Side-chain changes in a minibinder against a Leptospira DUF5071 protein

The site on this DUF5071 domain-containing protein from Leptospira mixes aromatic and aliphatic side chains with charged ones, across helices and loops. A binder has to cover the greasy surfaces while compensating any polar group it removes from water. All structures and binding effects here come from computation, and none has been measured.

Target sequence: MDQNEIFQNLQNLDWSLPDDIQKNAITNLLKCTDEEIELLILPLTKWHWENASIVLENIDPKCLEKYTEKILLWLQDRNWPGSERILRILKKIDKKCIINSLLYSIDVAKRSNDTIWEESLLDFLEEIEPEPRKN

Starting minibinder, 73 residues: GETIADILDELISMLIAKIKEYIQQRGSPDNRYGPYDPDDPRALDEDRMFIAALIAQAKYFLKTKLEELAAQQ

Computed backbone of the complex, before any changes:
Amino acid sequence: MDQNEIFQNLQNLDWSLPDDIQKNAITNLLKCTDEEIELLILPLTKWHWENASIVLENIDPKCLEKYTEKILLWLQDRNWPGSERILRILKKIDKKCIINSLLYSIDVAKRSNDTIWEESLLDFLEEIEPEPRKN
Amino acid sequence: GETIADILDELISMLIAKIKEYIQQRGSPDNRYGPYDPDDPRALDEDRMFIAALIAQAKYFLKTKLEELAAQQ
Repeated sequence: MDQNEIFQNLQNLDWSLPDDIQKNAITNLLKCTDEEIELLILPLTKWHWENASIVLENIDPKCLEKYTEKILLWLQDRNWPGSERILRILKKIDKKCIINSLLYSIDVAKRSNDTIWEESLLDFLEEIEPEPRKN
Repeated sequence: GETIADILDELISMLIAKIKEYIQQRGSPDNRYGPYDPDDPRALDEDRMFIAALIAQAKYFLKTKLEELAAQQ
């Protein structure tokens, strides 16, 4: 996608804009390249995040595998726009591709004393690892 | 032709415009999430996400501009 085109489509994800503009931006961004996917993760402002999560939900989970660490940032607050959809997206990604990024992010949350993010990530870990290891 | 200095000037102008827009929107009375509250423990995390998004766009902008410049060699 042309550079000016992708930035314009990202701006047009703003949920305060007319519905036709938002829907057109979503449709156009489904054509993004693998390298452009990073731009869809928590883009711009919270007014853009719901629609960005809709685009990401319609992208092949295999294409999202290299961005798992960045996507996990969306779980910092379960009330953030799109966070429930992001949780569904993460559950579609191969567990082997997520587990290392998830454990790393839990460690970062602990070291930062971010108890809300740590609890959010631990809840997600429990959902994908139903028989947790001892210790 | 376009130089590295020209590319950096365009990038800086783009970043300044996006930062101004963010500050304006954050302080707007029409803010759907309410006004910016520095006592909200999540307020800084939202600012951090904007900075991360800005960095991602800056990296993409530079990569594409430098590839275009290299393709003209």

The binder meets the target with two helices and the loop between them. Each mutant carries a pair of binder mutations and is compared with the incumbent, the best design so far, from which it is made.

Q25→W + M49→Y sharply decreases predicted affinity, leaving no reliable bound pose. In the incumbent, Q25 hydrogen-bonds to target T45, and M49 sits among target L42, W49, L73 and W80. A rigid tyrosine may fit that hydrophobic cluster less well than flexible methionine, though either mutation could be responsible.

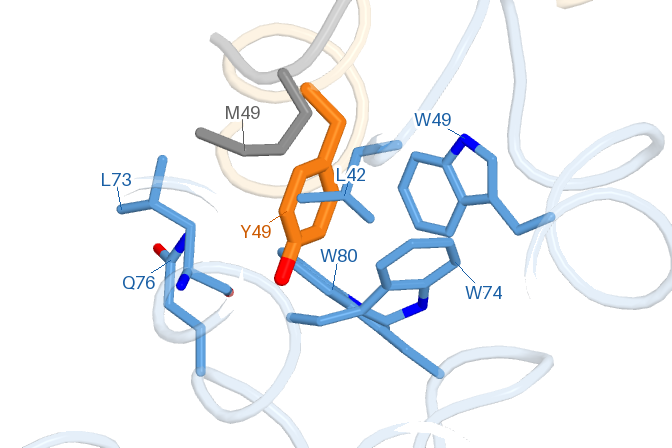
M49→Y among target L42, W49, L73 and W80, with the old side chain gray, the new one orange and target residues blue. Here and below, any dashes link polar atoms that lie close in one sampled model; only those that persist from model to model count as bonds in the text.

With Q57→F + F61→N, predicted affinity falls steeply and the binder's placement becomes uncertain. Both original residues lie on helix 2 against target F7, and F61 also contacts target Q3. Small, polar asparagine probably gives up cover that a ring at 57 does not replace.

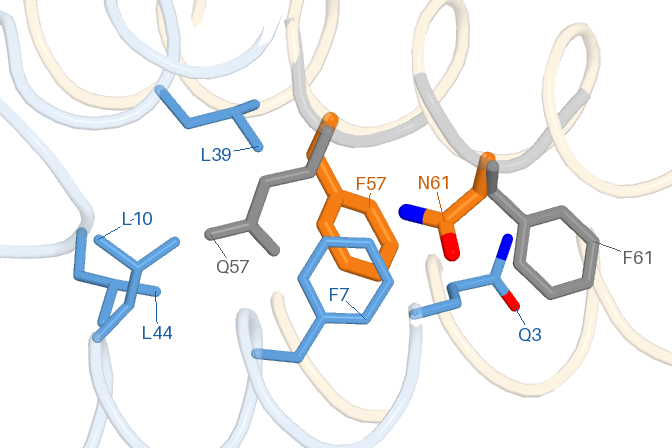
Q57→F + F61→N near target Q3, F7 and L39.

Y33→M + F50→I also brings a large decrease in predicted affinity, with no dependable complex. The binder's loop residue Y33 rests on target K46 and P81, and its F50 on target L44. Both mutations keep hydrophobic character but remove a flat ring, so shape may matter here.

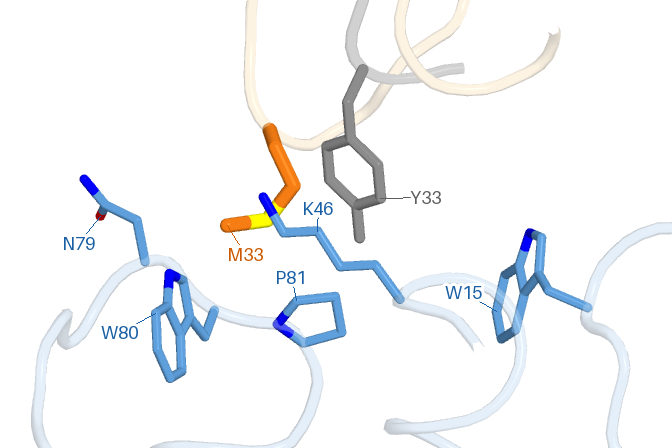
Y33→M beside target W15, K46 and P81.

For Y22→H + A56→V, predicted affinity is far lower and the pose is unresolved. Y22 on helix 1 lies against target T45, while binder A56 only grazes target E38, L39 and K70. Histidine offers less surface and valine suits helices less well than alanine, but the contacts establish no cause.

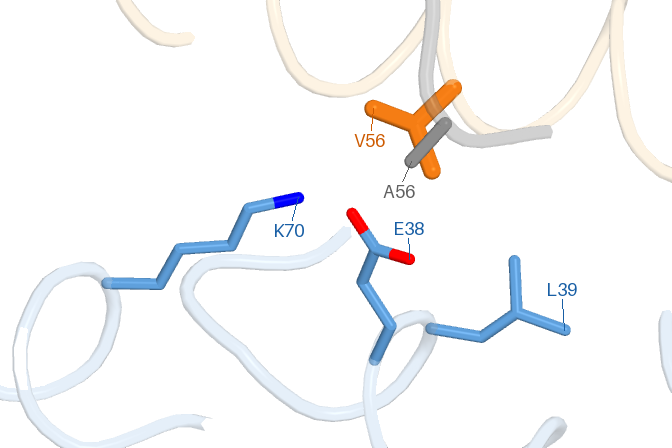
A56→V facing target E38, L39 and K70.

K18→R + A53→K decreases predicted affinity greatly, and no clear binding mode emerges. Binder K18 has little target contact, and arginine preserves its charge. A53 sits directly against target P43, so a long, charged side chain there is the likelier problem.

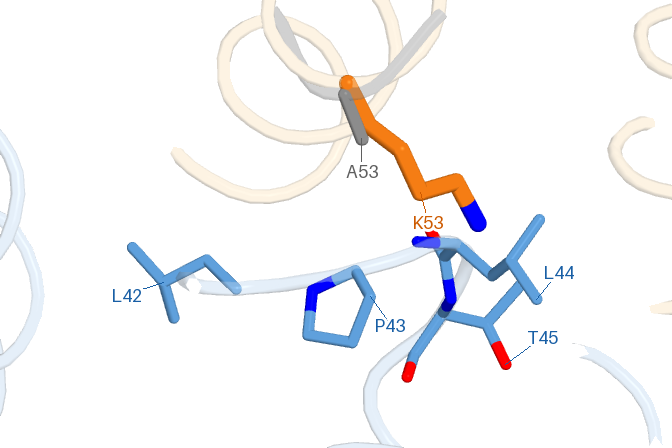
A53→K next to target L42, P43 and L44.

Predicted affinity drops just as decisively for Y33→R + A53→L, again without a trustworthy pose. Arginine replaces the ring lying on target K46 with a like charge, and leucine adds bulk where alanine meets target P43. Repulsion and crowding are both plausible.

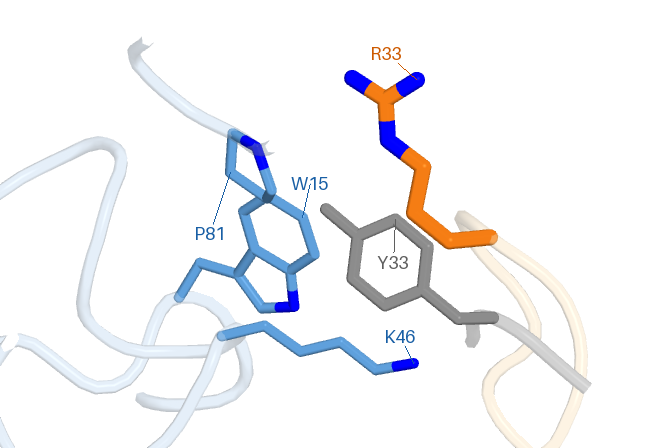
Y33→R with target W15, K46 and P81.

N31→E + R42→F strongly decreases predicted affinity and leaves the docking undefined. Binder N31 touches target W47. Binder R42 hydrogen-bonds to the backbone of target Q76, lies against D77 and forms a salt bridge with D114. Phenylalanine can supply neither polar interaction, which suggests a poor match to this acidic patch.

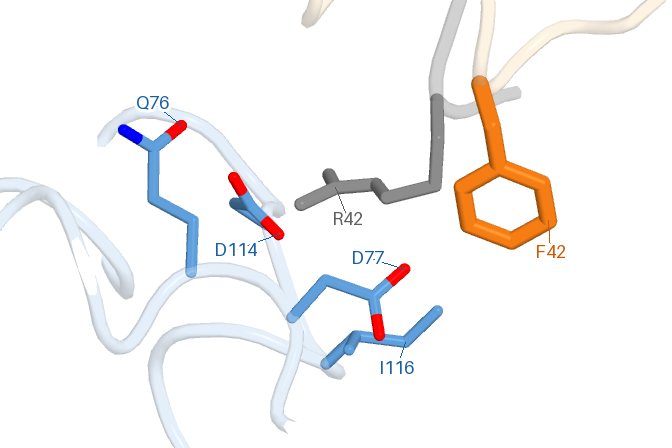
R42→F near target Q76, D77, D114 and I116.

A56→K + F61→T gives much lower predicted affinity, with no settled orientation. Lysine might have reached target E38, but no benefit is evident. Threonine removes the ring that covers target Q3 and F7. As with F61→N, the result hints that this ring matters without isolating it.

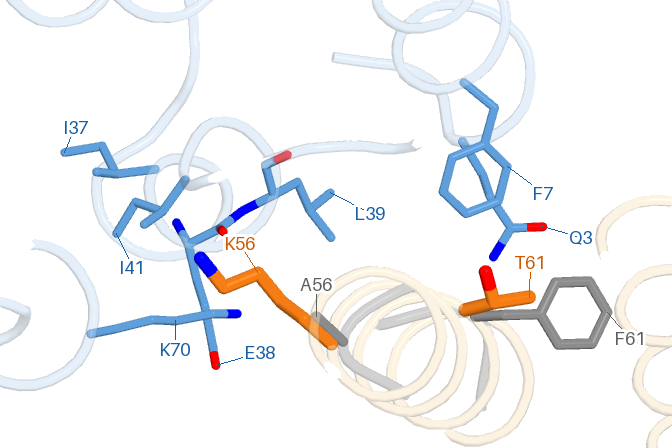
A56→K + F61→T with target Q3, F7, E38, L39 and K70.

Y33→F + D45→K produces a large increase in predicted affinity. On helix 2, D45 holds a negative charge close to target D114. K45 replaces that likely repulsion with a salt bridge, keeps contact with target W80 and adds Q76. F33, lacking the hydroxyl, retains target K46 and P81 and gains W15 and W47. Both mutations may contribute, and both are carried forward in the new incumbent.

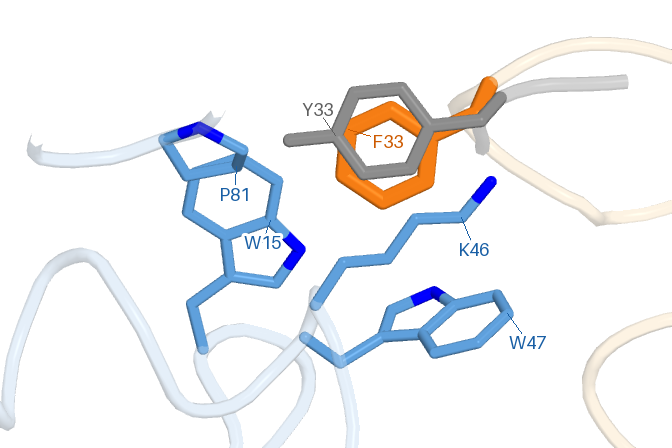
Y33→F among target W15, K46, W47 and P81.

Q25→R + R32→P increases predicted affinity further. In the incumbent, Q25 hydrogen-bonds to target D14. Arginine makes this a salt bridge and adds a hydrogen bond to target S16 while staying against W47, so its charge and reach seem well used. Position 32 shifts from target W15 to W47, and proline may also stiffen the binder loop. This mutant becomes the incumbent.

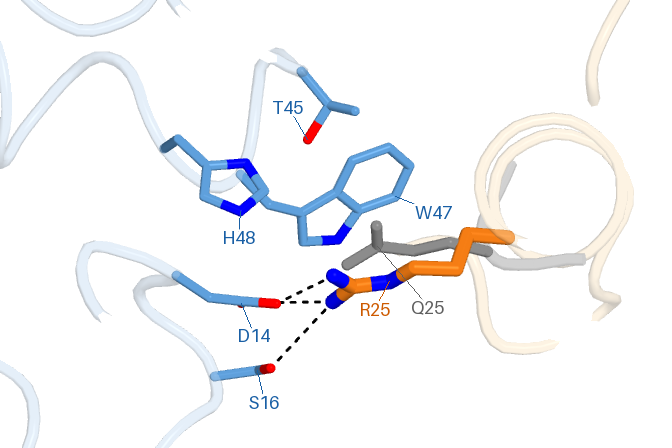
Q25→R beside target D14, S16 and W47.

With R25→I + A53→I, predicted affinity decreases sharply and no convincing pose remains. Isoleucine cannot reproduce the bonds from R25 to target D14 and S16. At 53 it puts a branched side chain where alanine meets target P43, possibly holding helix 2 away from the surface.

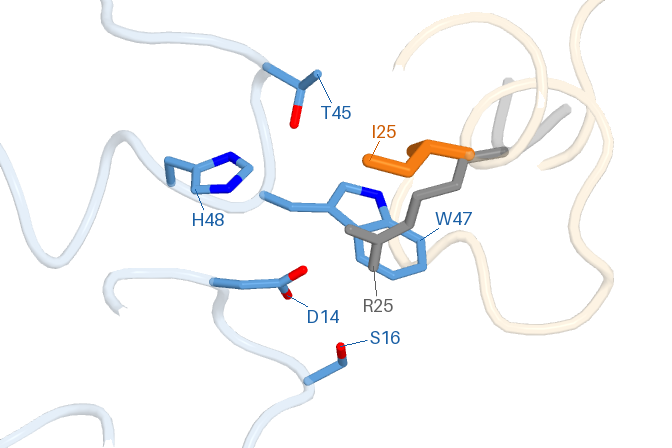
R25→I near target D14, S16 and W47.

K18→L + E21→T leaves predicted affinity essentially unchanged, and the incumbent stays. Both helix 1 residues give up hydrogen bonds to target Q11. L18 keeps target L44 and gains F7, T21 makes no lasting contact, and binder Y60 and F61 leave target F7. New hydrophobic contact may offset these losses, or the hydrogen bonds may be worth little.

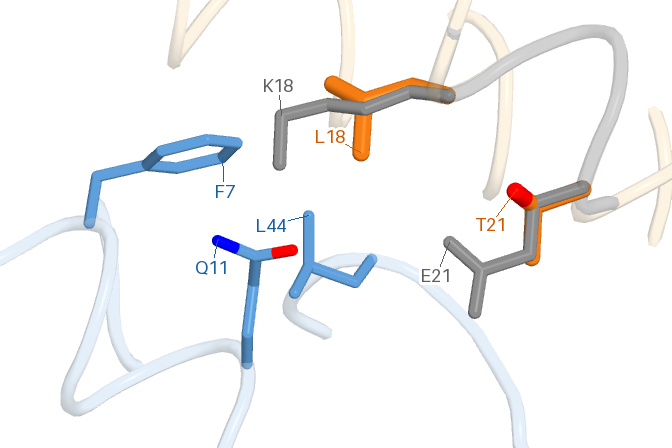
K18→L + E21→T with target F7, Q11 and L44.

Predicted affinity decreases for R25→D + F33→Y. Aspartate loses the bonds to target D14 and S16 and only brushes W47, as might be expected of a short acid near another acid. Restoring tyrosine at 33 comes with loss of contact with target W15. A new salt bridge from binder K59 to target E38 apparently does not compensate.

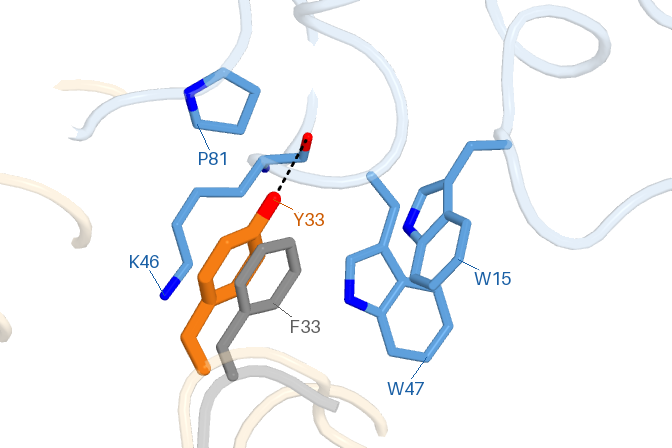
F33→Y against target W15, K46, W47 and P81.

F50→I + T64→S also lowers predicted affinity. I50 keeps target T45 but trades L44 for K46 and W49, while S64 stays on target Q3 and gains a hydrogen bond to it. Elsewhere, binder K45 loses its hydrogen bond to target Q76 and its contact with W80, and binder A53 leaves target P43. Helix 2 may seat less well without the ring.

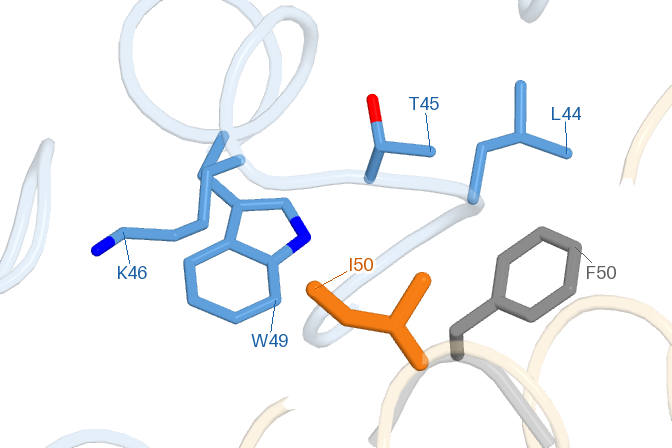
F50→I among target L44, T45, K46 and W49.

A53→K + Y60→F causes a large decrease in predicted affinity. K53 loses target P43, instead touching L42 and hydrogen-bonding to the backbone of I41. F60 keeps target Q3, F7 and L39 but has no hydroxyl to bond with E36. Binder M14, K18 and N31 also lose contacts, suggesting a disturbance well beyond the mutated positions.

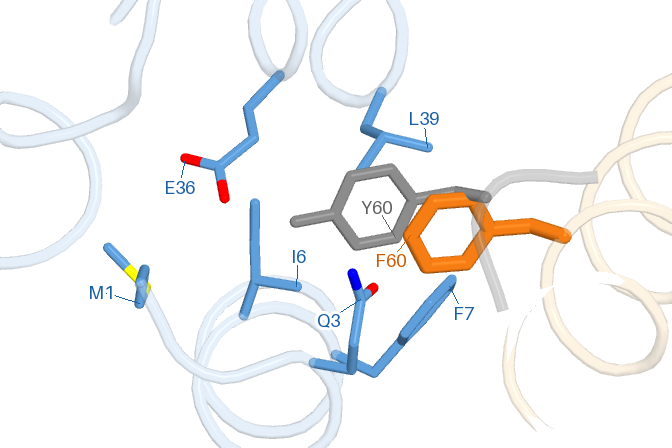
Y60→F with target Q3, F7, E36 and L39.

For E46→K + Q57→S, predicted affinity falls far below the incumbent's, and the binder cannot be placed reliably. Binder E46 forms a salt bridge with target K46 and touches W80, so the reversal would set two lysines together. Serine may also be too short to reach target F7 as Q57 does.

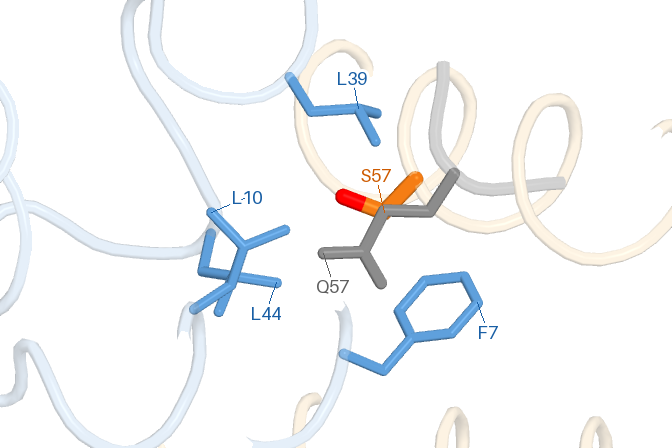
Q57→S near target F7, L10, L39 and L44.

N31→D + Q57→W increases predicted affinity. D31 keeps asparagine's size and its contact with target W47 while adding a salt bridge to target K46. Where Q57 touches only target F7, the broad indole of W57 spans Q3, I6, F7 and L39, a plausible fit to this mostly hydrophobic patch. Binder F33 loses target W15 and W47, but the gains appear to outweigh this, and both mutations are kept.

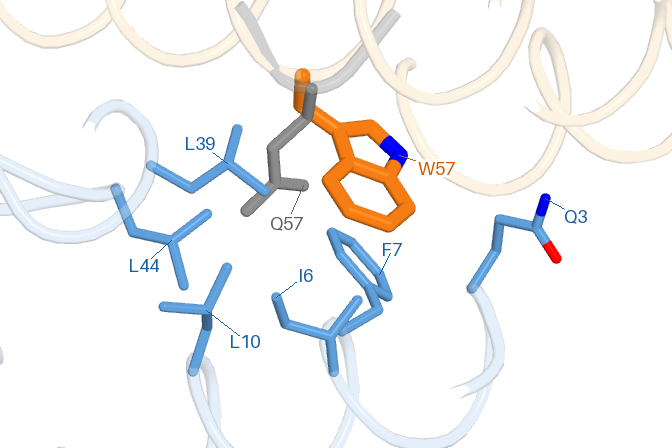
Q57→W against target Q3, I6, F7 and L39.

This mutant is the best design overall, with predicted affinity far above the start. It carries Q25→R + N31→D + R32→P + Y33→F + D45→K + Q57→W.

Final sequence: GETIADILDELISMLIAKIKEYIQRRGSPDDPFGPYDPDDPRALKEDRMFIAALIAWAKYFLKTKLEELAAQQ

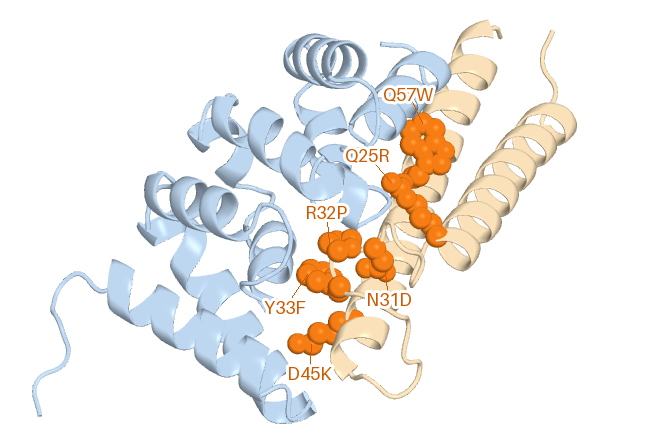
The whole final complex, with the target pale blue, the binder pale orange and side chains that differ from the start as orange spheres.

Because mutations come in pairs, preferences at single positions remain inferences. The predictions favor charges matched locally to the target: arginine at binder position 25 for target D14 and S16, lysine at 45 for target D114, and acids at 31 and 46 for target K46. In the binder loop, they favor proline at 32 and phenylalanine at 33, against the target's tryptophans and P81.

Along helix 2, the favored design has flexible methionine at 49 among target W49, L73 and W80, phenylalanine at 50 by target T45, and small alanine at 53 against target P43. Aromatic binder residues W57, Y60 and F61 cover the region around target Q3, F7 and L39, with the tyrosine hydroxyl reaching target E36. Binder positions 18 and 21 appear more tolerant. The predictions argue against enlarging position 53, removing the rings at 33, 50 or 61, and placing like charges beside target D14, K46 or D114.